Biochemist: The target is nascent polypeptide-associated complex protein, possibly a single domain of it: MLGGMNPAKMQGMMKKMGISQTPLNVRRVVFEMDDTNLVINDPQVLKVMMQGQETYQVTGEAEEESSEDFSEDDVSMVKEQTGKSEDEVRSALEETEGDIAEAIMKLKA

The starting binder is a nanobody, numbered sequentially along its chain: QVQLVESGGGLVQAGGSLRLSCAASGSIDAFLFIGWYRQAPGKQRELVAVIMLGVGKGYADSVEGRSTISSDNAKNTVYLQLSSLKPEDTAVYYCNAFDFTNDGNDFMIFYWGQGTQVTVSS

This is the structural model for those sequences.
């Protein structure tokens, strides 16, 4: 309880101060970090605006997953740099755990 | 487990100034709202100013231009500076920490202080 203050009145006063909230329908949130990813499936997400600043409140159970996978952009870059087939490029990227420079070096040797 | 304690109230002449303090017993998370409220005799408690740590500040019309909310994170303290005080500012002033509920339709109150009296004489 807000010490006897009506929640609707409180929201109205905050809105007048430039603070608003919008629930978002989100299936997944991914935090991509240097060493690992945090994934939250079916989170509750609330967008909070304050003085033109956007913040997002995310509630849910986070799970770690590896951030060392390679992307299709990585494949395209290695393919462009080496002239090798897509299959050869993917194999090299798998062997080097997504290390593009090492994959390129292996393919040029 | 975190407690908030208000201080800095007192008797002051109209036109004067006071700085109210809301001291926390422990660390207060970023992106949490800290609100200052007041309750005059016979009236409902009203929001006066709010700060979202790390983001921004907001003020009620009744004190806009006459108040400044600020924080000192090293001291786990939020301040409300009131100036050009009027007799209408006489009230018990409270602080709390709060956030929206996950659906945004209501509020979660984490902590309340006990209040500090401000009395403005004409």
């Amino acid at each position: 309880m807000l010490g006897g203050m009506n929640p609707a009145k409180m929201q109205g006063m905050m809105k007048k101060m430039g603070i608003s909230q919008t629930p978002l329908n989100v299936r997944r949130v991914v935090f991509e970090m240097d060493d690992t990813n945090l994934v939250i499936n079916d989170p509750q997400v609330l967008k909070v605006m304050m003085q033109g600043q956007e913040t997002y409140q995310v509630t849910g159970e986070a799970e770690e997953e590896s951030s060392e996978d390679f992307s299709e952009d990585d494949v395209s870059m290695v393919k462009e740099q080496t002239g090798k087939s897509e299959d050869e490029v993917r194999s090299a990227l798998e062997e080097t755990e997504g290390d593009i420079a090492e994959a390129i070096m292996k393919l040029k040797a | 487990q975190v407690q908030l304690v208000e201080s800095g109230g007192g008797l002051v002449q109209a036109g004067g100034s006071l700085r109210l303090s809301c001291a926390a017993s422990g660390s207060i998370d970023a992106f949490l709202f800290i609100g200052w409220y007041r309750q005059a005799p016979g009236k409902q408690r009203e929001l006066v100013a709010v700060i979202m740590l790390g983001v921004g500040k907001g003020y009620a019309d009744s004190v806009e231009g006459r108040s400044t909310i600020s924080s000192d994170n090293a001291k786990n303290t939020v301040y409300l500076q009131l100036s050009s005080l009027k007799p209408e500012d006489t009230a018990v002033y409270y602080c709390n920490a709060f956030d929206f509920t996950n659906d945004g339709n209501d509020f979660m109150i984490f902590y309340w202080g006990q209040g500090t009296q401000v009395t403005v004489s004409s």

How does it sit?

Structural biologist: Every structure and every statement about binding here comes from computation, not measurement. The binder's Phe33, Tyr37, Leu47 and Phe98 cover a methionine-rich stretch of the target, including helical Met10, Met13, Met14 and Met17. CDR2 lies against target Met50, Gln51 and Thr55. In CDR3, Phe100 reaches target Met14, Gln21, Leu46 and Val48, while Asn102 hydrogen-bonds to target Gln44 and Thr59.

Biochemist: What does F31I+K57T+F98L do?

Structural biologist: It ranks far worse than the start, with no reliable pose. Phe31 originally rests on target Thr55, Lys57 makes a backbone hydrogen bond to target Gln51, and Phe98 covers target Met10 and Met14. Losing aromatic surface may matter, but the mutations can't be separated.

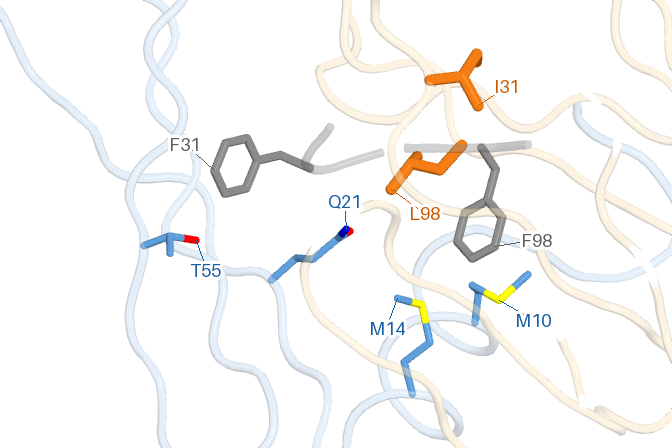
F98L and F31I near target Met10, Met14 and Thr55, with old side chains gray, new ones orange and target residues blue. Here and below, any dashes link polar atoms that lie close in one sampled model; the description keeps to bonds found in a majority of the models.

Biochemist: And F98S+F100M, in CDR3?

Structural biologist: That is a better predicted binder and becomes the running best. The pose shifts. Ser98 makes no lasting contact, while flexible Met100 lies along target Gln44, Val45, Leu46 and Gln57. Binder Phe33, Leu47 and Met52 gain target Gln21, Met14 and Val48 respectively, although Asn102 loses its hydrogen bonds. Removing the bulky rings may let the surfaces settle together differently.

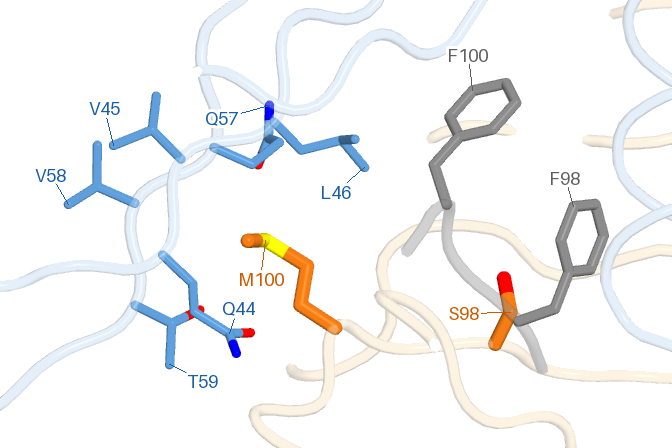
F100M and F98S near target Gln44, Val45, Leu46 and Gln57, with the old binder overlaid on the new pose.

Biochemist: With those kept, what about L32Q+F33L?

Structural biologist: It ranks far worse, and the binder can't be placed confidently. In the running best, Leu32 meets target Gln57, and Phe33 spans target Met14, Ile19, Gln21 and Val48. A leucine probably can't fill that mostly hydrophobic patch, though the polar Gln32 may contribute.

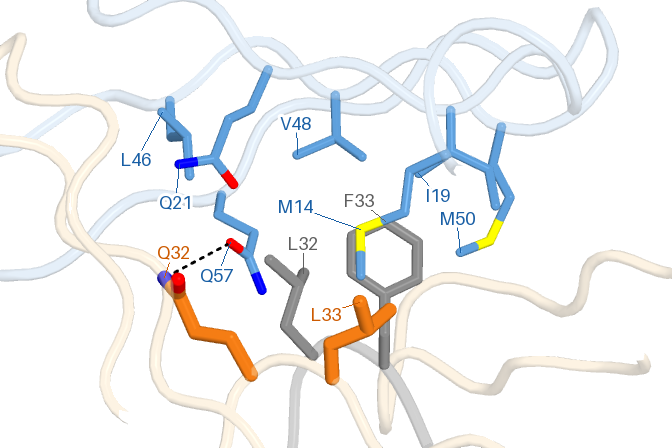
F33L and L32Q beside target Met14, Ile19, Val48 and Gln57.

Biochemist: How does G56I+G58Q+D103L fare?

Structural biologist: It is a much poorer predicted binder, without a trustworthy pose. CDR2's Gly56 only grazes target Met50 and Gln51, Gly58 grazes target Met17 and Met50, and Asp103 has no stable contact. The glycines may allow a close approach or a backbone shape that side chains prevent.

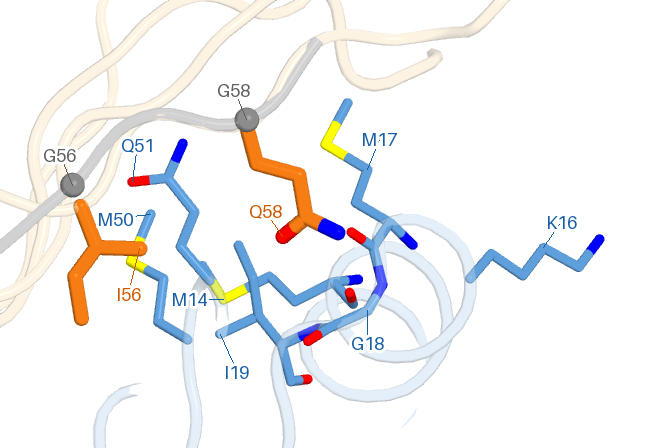
G58Q and G56I near target Met17, Met50 and Gln51, with the variant overlaid on the earlier pose.

Biochemist: What happens with Y59T+T101Q+F110Y?

Structural biologist: This variant ranks better and takes over as the running best. Tyr110 keeps the phenylalanine's packing against target Pro7 and Met10 and adds a hydrogen bond to target Gln11. Binder Val50 also gains target Met14. Position 59 still brushes target Met17, and 101 keeps its backbone bond to target Gln44. The new hydroxyl is a plausible cause, though it isn't isolated.

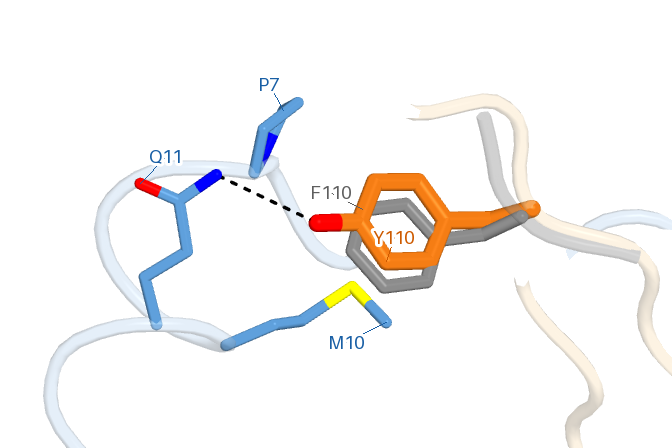
F110Y beside target Pro7, Met10 and Gln11.

Biochemist: Building on that, G58L+M108T?

Structural biologist: It ranks far worse, and no dependable pose emerges. Met108 in CDR3 only skims target Gln11, Gln21 and Leu46 beforehand. I suspect crowding where Gly58 approaches target Met17 and Met50, as the other Gly58 variant also loses its pose.

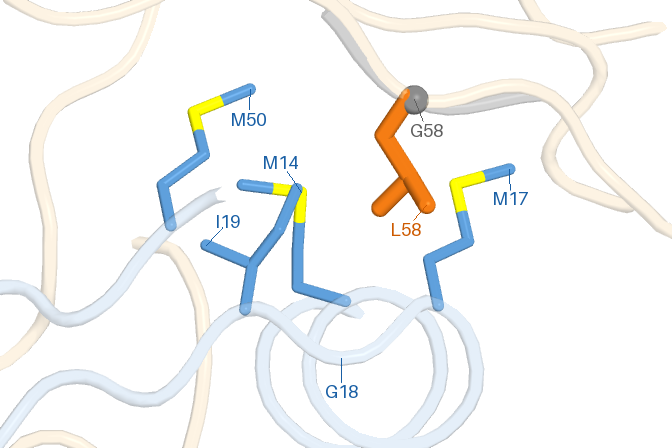
G58L near target Met17, Ile19 and Met50, with the variant superposed on the earlier pose.

Biochemist: What about A30S+K57T?

Structural biologist: It ranks about the same, so the running best stays. Neither residue at CDR1 position 30 holds a contact. Thr57 keeps the bond to target Gln51, which uses backbone and so needn't depend on lysine. K57T alone is therefore unlikely to explain the first variant's result.

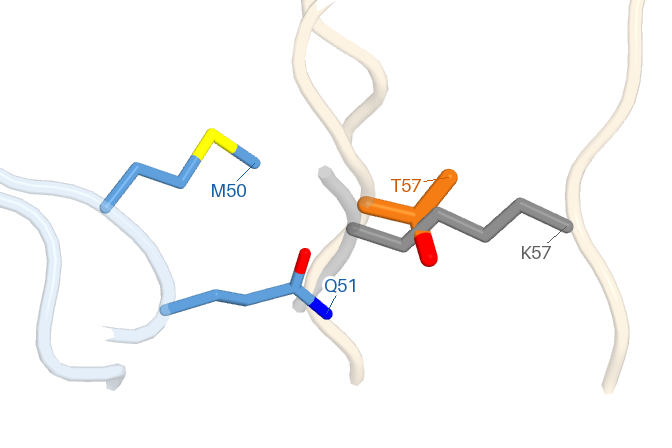
K57T beside target Met50 and Gln51.

Biochemist: And N96E+Y110F?

Structural biologist: That is a poorer predicted binder. Phe110 still covers target Pro7 and Met10 but can't hydrogen-bond to target Gln11. Glu96 presses on target Met10, which Asn96 only brushes, putting a charge against a hydrophobic side chain. Either could cost something, and binder Val50 and Asn102 lose packing too.

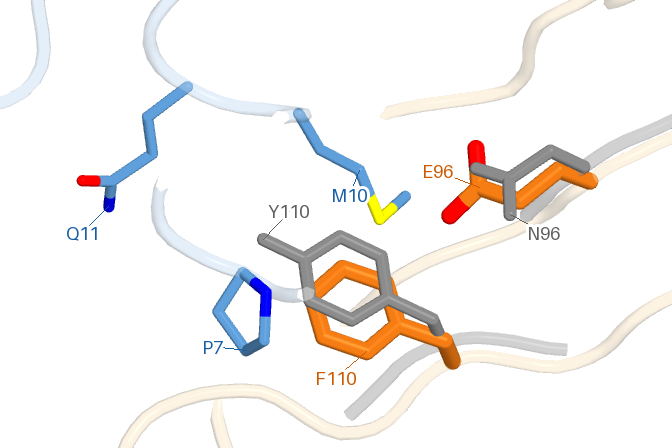
Y110F and N96E near target Pro7, Met10 and Gln11.

Biochemist: Where does M52Q+G54W+F107Y land?

Structural biologist: It ranks worse. Met52 reaches target Val48, Met50 and Gln57, whereas Gln52 retains only Met50, so an amide seems less suited to this greasy spot. Trp54, like the glycine, finds no lasting partner, and Tyr107 stays on target Pro23. Tyr110 also loses its hydrogen bond.

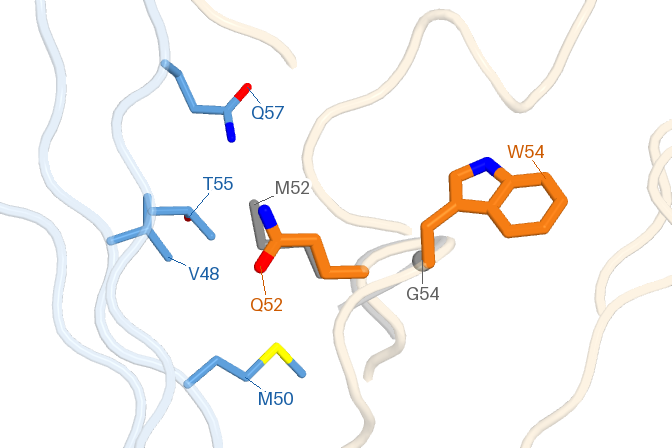
M52Q and G54W near target Val48, Met50 and Gln57.

Biochemist: What comes of L32Y+G56A?

Structural biologist: A far poorer predicted binder, with its placement uncertain. Tyrosine may be too large where Leu32 meets target Gln57. Alternatively, even a methyl group may disturb the loop at Gly56, beside target Met50 and Gln51.

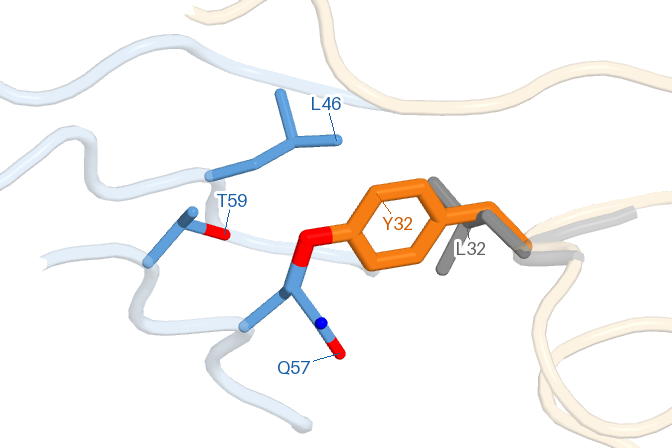
L32Y near target Leu46, Gln57 and Thr59.

Biochemist: And L32A+K57T+M108L?

Structural biologist: This one ranks worse. Ala32 hardly reaches target Gln57, and Leu108 loses methionine's light touch on target Leu46. Binder Tyr37 and Val50 lose helix contacts, and Gln101 its backbone bond. Thr57 keeps its own bond and appears tolerated, which points toward the other mutations.

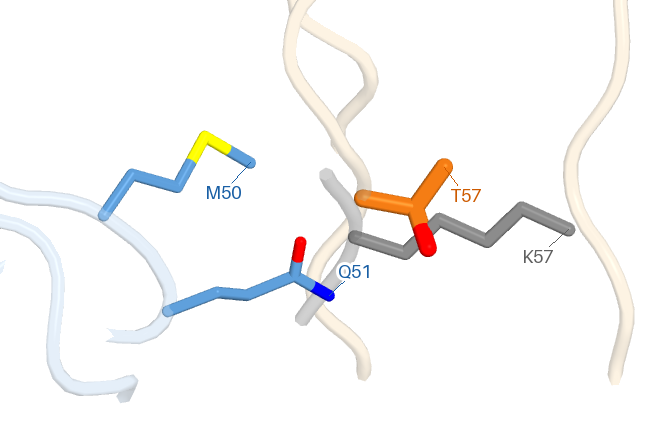
K57T next to target Met50 and Gln51.

Biochemist: How about K57H+G58L+M108T?

Structural biologist: It ranks far worse and has no credible pose. G58L+M108T does that already, so histidine offers no rescue, and its own effect near target Gln51 can't be read.

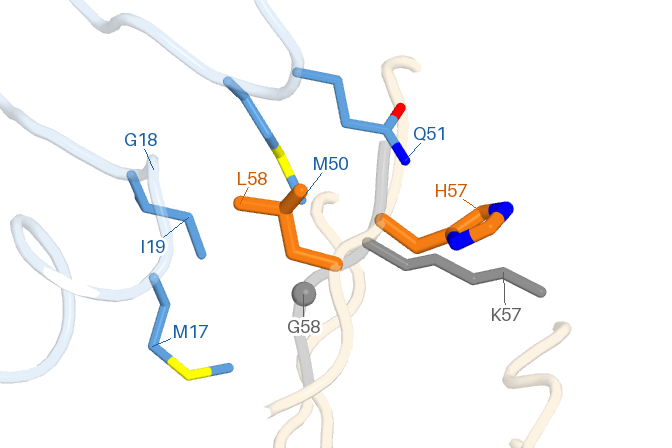
G58L and K57H near target Met17, Met50 and Gln51.

Biochemist: What does V55L+Y110V give?

Structural biologist: A much poorer predicted binder. Leu55 keeps target Thr55 but loses valine's contact with target Met50. Val110 keeps target Met10 but gives up Pro7 and Gln11. Binder Tyr37, Val50 and Trp112 lose helix contacts as well, suggesting that this whole side loosens.

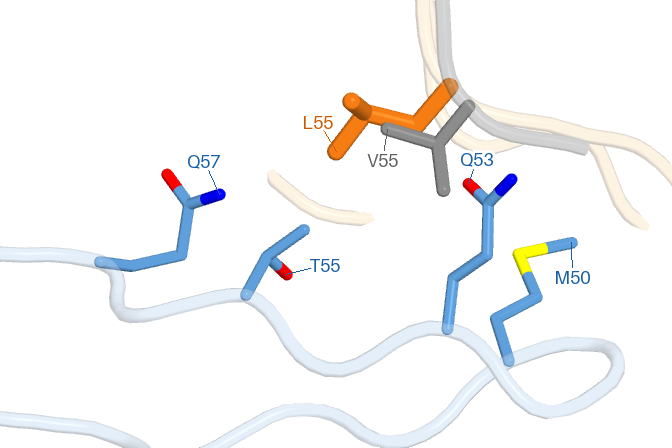
V55L among target Met50, Gln53, Thr55 and Gln57.

Biochemist: And N102G+Y110L?

Structural biologist: It ranks far worse. Gly102 bonds to target Gln44 through backbone but lacks asparagine's packing. Leu110 touches target Asn6 and Met10, leaving Pro7 and Gln11, and Trp112 loses target Met10. Binder Leu32 and Met108 gain contacts, apparently without compensating. Leucine supplies neither tyrosine's flat ring nor its hydroxyl.

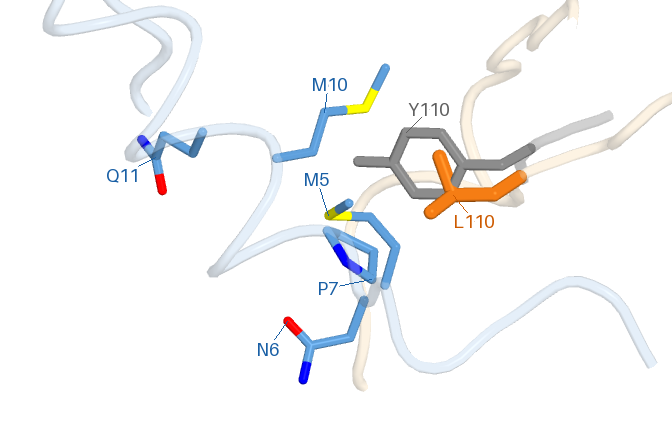
Y110L near target Asn6, Pro7, Met10 and Gln11.

Biochemist: How does Q101A+D103F compare?

Structural biologist: It is a poorer predicted binder. Ala101 preserves the backbone bond to target Gln44. Phe103 now leans on that glutamine, which Asp103 only grazes, while Asn102 stops packing there. The ring may just displace a better-suited polar neighbor.

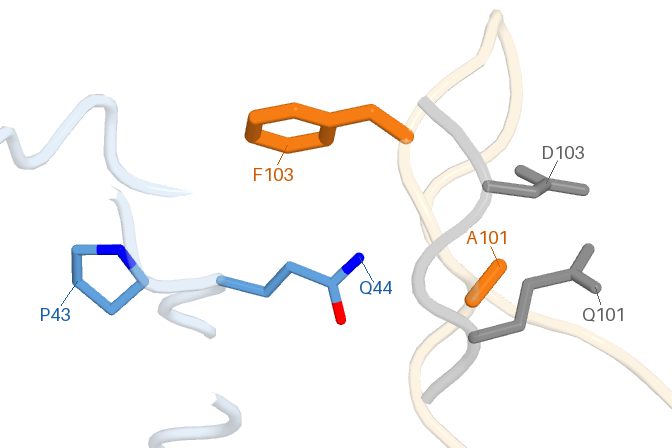
D103F and Q101A beside target Pro43 and Gln44.

Biochemist: What about G54Q+G56M+Y110M?

Structural biologist: It ranks far worse, with no convincing pose. Gly54 has no lasting contact to lose, but the variant also fills in Gly56 and removes the tyrosine facing target Pro7, Met10 and Gln11. Loop shape and helix packing could both suffer.

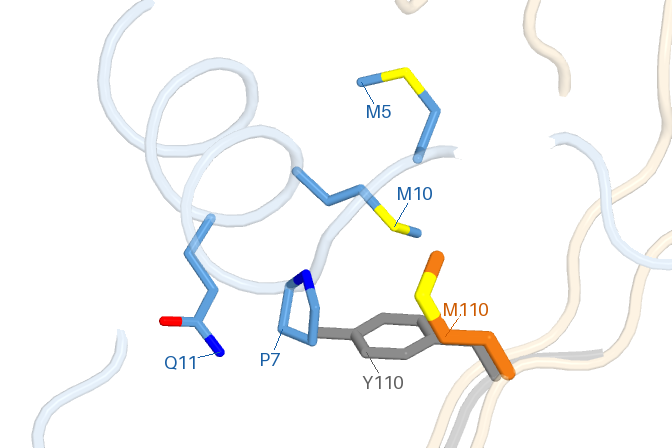
Y110M near target Pro7, Met10 and Gln11, with the variant overlaid on the earlier pose.

Biochemist: And K57R+F107M?

Structural biologist: Its rank is essentially unchanged, and the running best stands. Arg57 keeps the backbone bond to target Gln51. Met107 adds target Gln44 and Leu46 to phenylalanine's contact with Pro23. Meanwhile, binder Val50 and Asn102 lose packing and Tyr110 loses its hydrogen bond, so gains and losses may cancel.

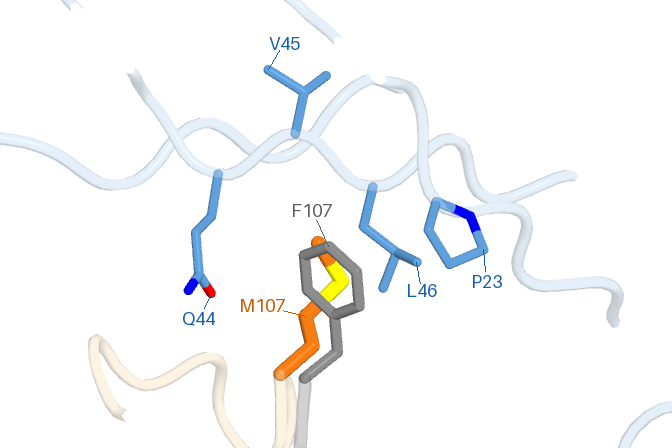
F107M beside target Pro23, Gln44 and Leu46.

Biochemist: What is predicted for G54Q+G58W+N102H?

Structural biologist: It ranks far worse, and its pose is unresolved. Tryptophan probably can't fit where Gly58 skims target Met17 and Met50. Replacing Gly54, or Asn102 with its bond to target Gln44, may add to that.

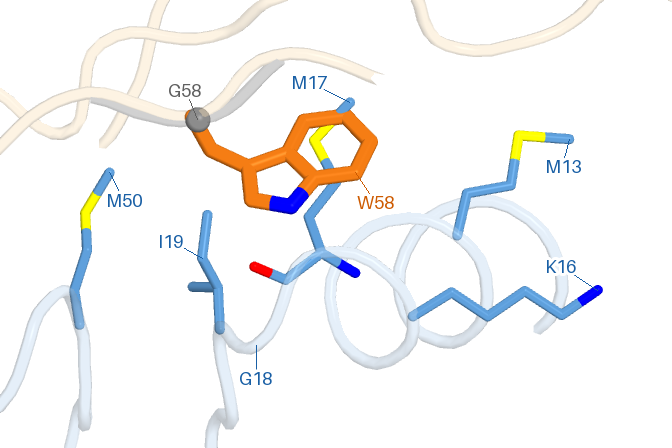
G58W near target Met17, Ile19 and Met50, with the variant superposed on the earlier pose.

Biochemist: And G54L+G104A+F107H?

Structural biologist: That is a far poorer predicted binder. Leu54 finds no stable partner, and Ala104 loses glycine's slight touch on target Gln44. His107 leaves target Pro23 to pack on and hydrogen-bond with Gln44, while Val50 loses target Met14 and Tyr110 its bond. These contacts don't fully explain so large a drop.

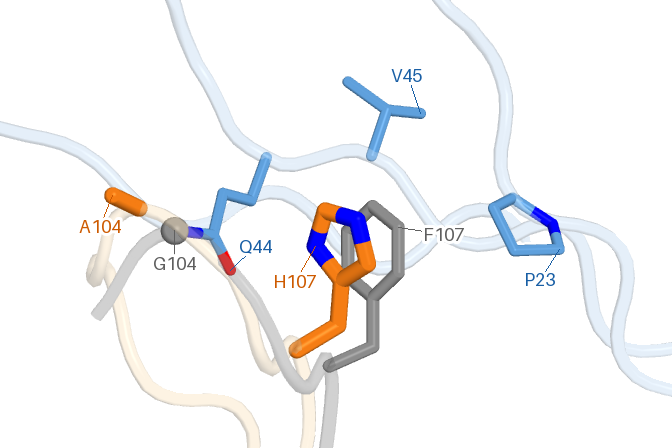
F107H and G104A near target Pro23, Gln44 and Val45.

Biochemist: Which design is best overall?

Structural biologist: The one carrying F98S+F100M and Y59T+T101Q+F110Y. It ranks far better than the start, although its predicted interface is only moderately confident. Its sequence is: QVQLVESGGGLVQAGGSLRLSCAASGSIDAFLFIGWYRQAPGKQRELVAVIMLGVGKGTADSVEGRSTISSDNAKNTVYLQLSSLKPEDTAVYYCNASDMQNDGNDFMIYYWGQGTQVTVSS

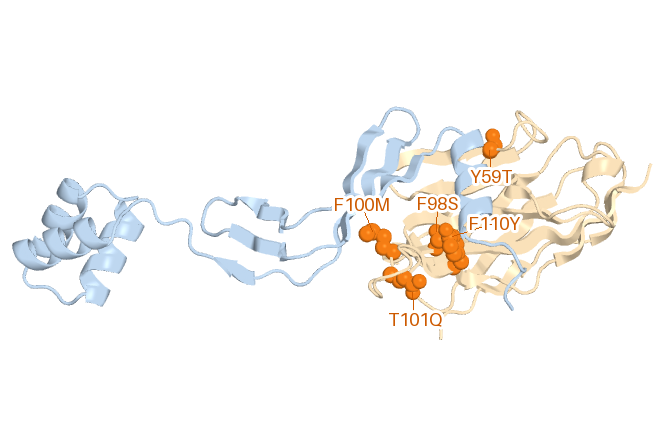
The whole final complex, with the target pale blue, the binder pale orange and side chains that differ from the start as orange spheres.

Biochemist: So what does this target want from a binder?

Structural biologist: The predictions favor hydrophobic cover for its helical methionines, supplied by binder Phe33, Tyr37, Leu47, Val50 and Trp112. At 110 they favor tyrosine, with a ring for target Pro7 and Met10 and a hydrogen bond to Gln11, although that bond can be traded for contacts elsewhere.

Against the target's strands, they favor aliphatic or flexible side chains: Leu32, Met52, Val55 and Met100, the last together with a small Ser98. Target Gln44 suits the polar Asn102 and a backbone bond from 101. Position 57 also bonds through backbone and accepts lysine, threonine or arginine, while 107 seems to take phenylalanine or methionine.

They disfavor aliphatic replacements for Tyr110 and side chains on the CDR2 glycines. Every variant altering Gly56 or Gly58 loses a reliable pose, and every one altering Gly54 ranks lower. Since mutations always come in combination here, these single-position preferences remain inferences.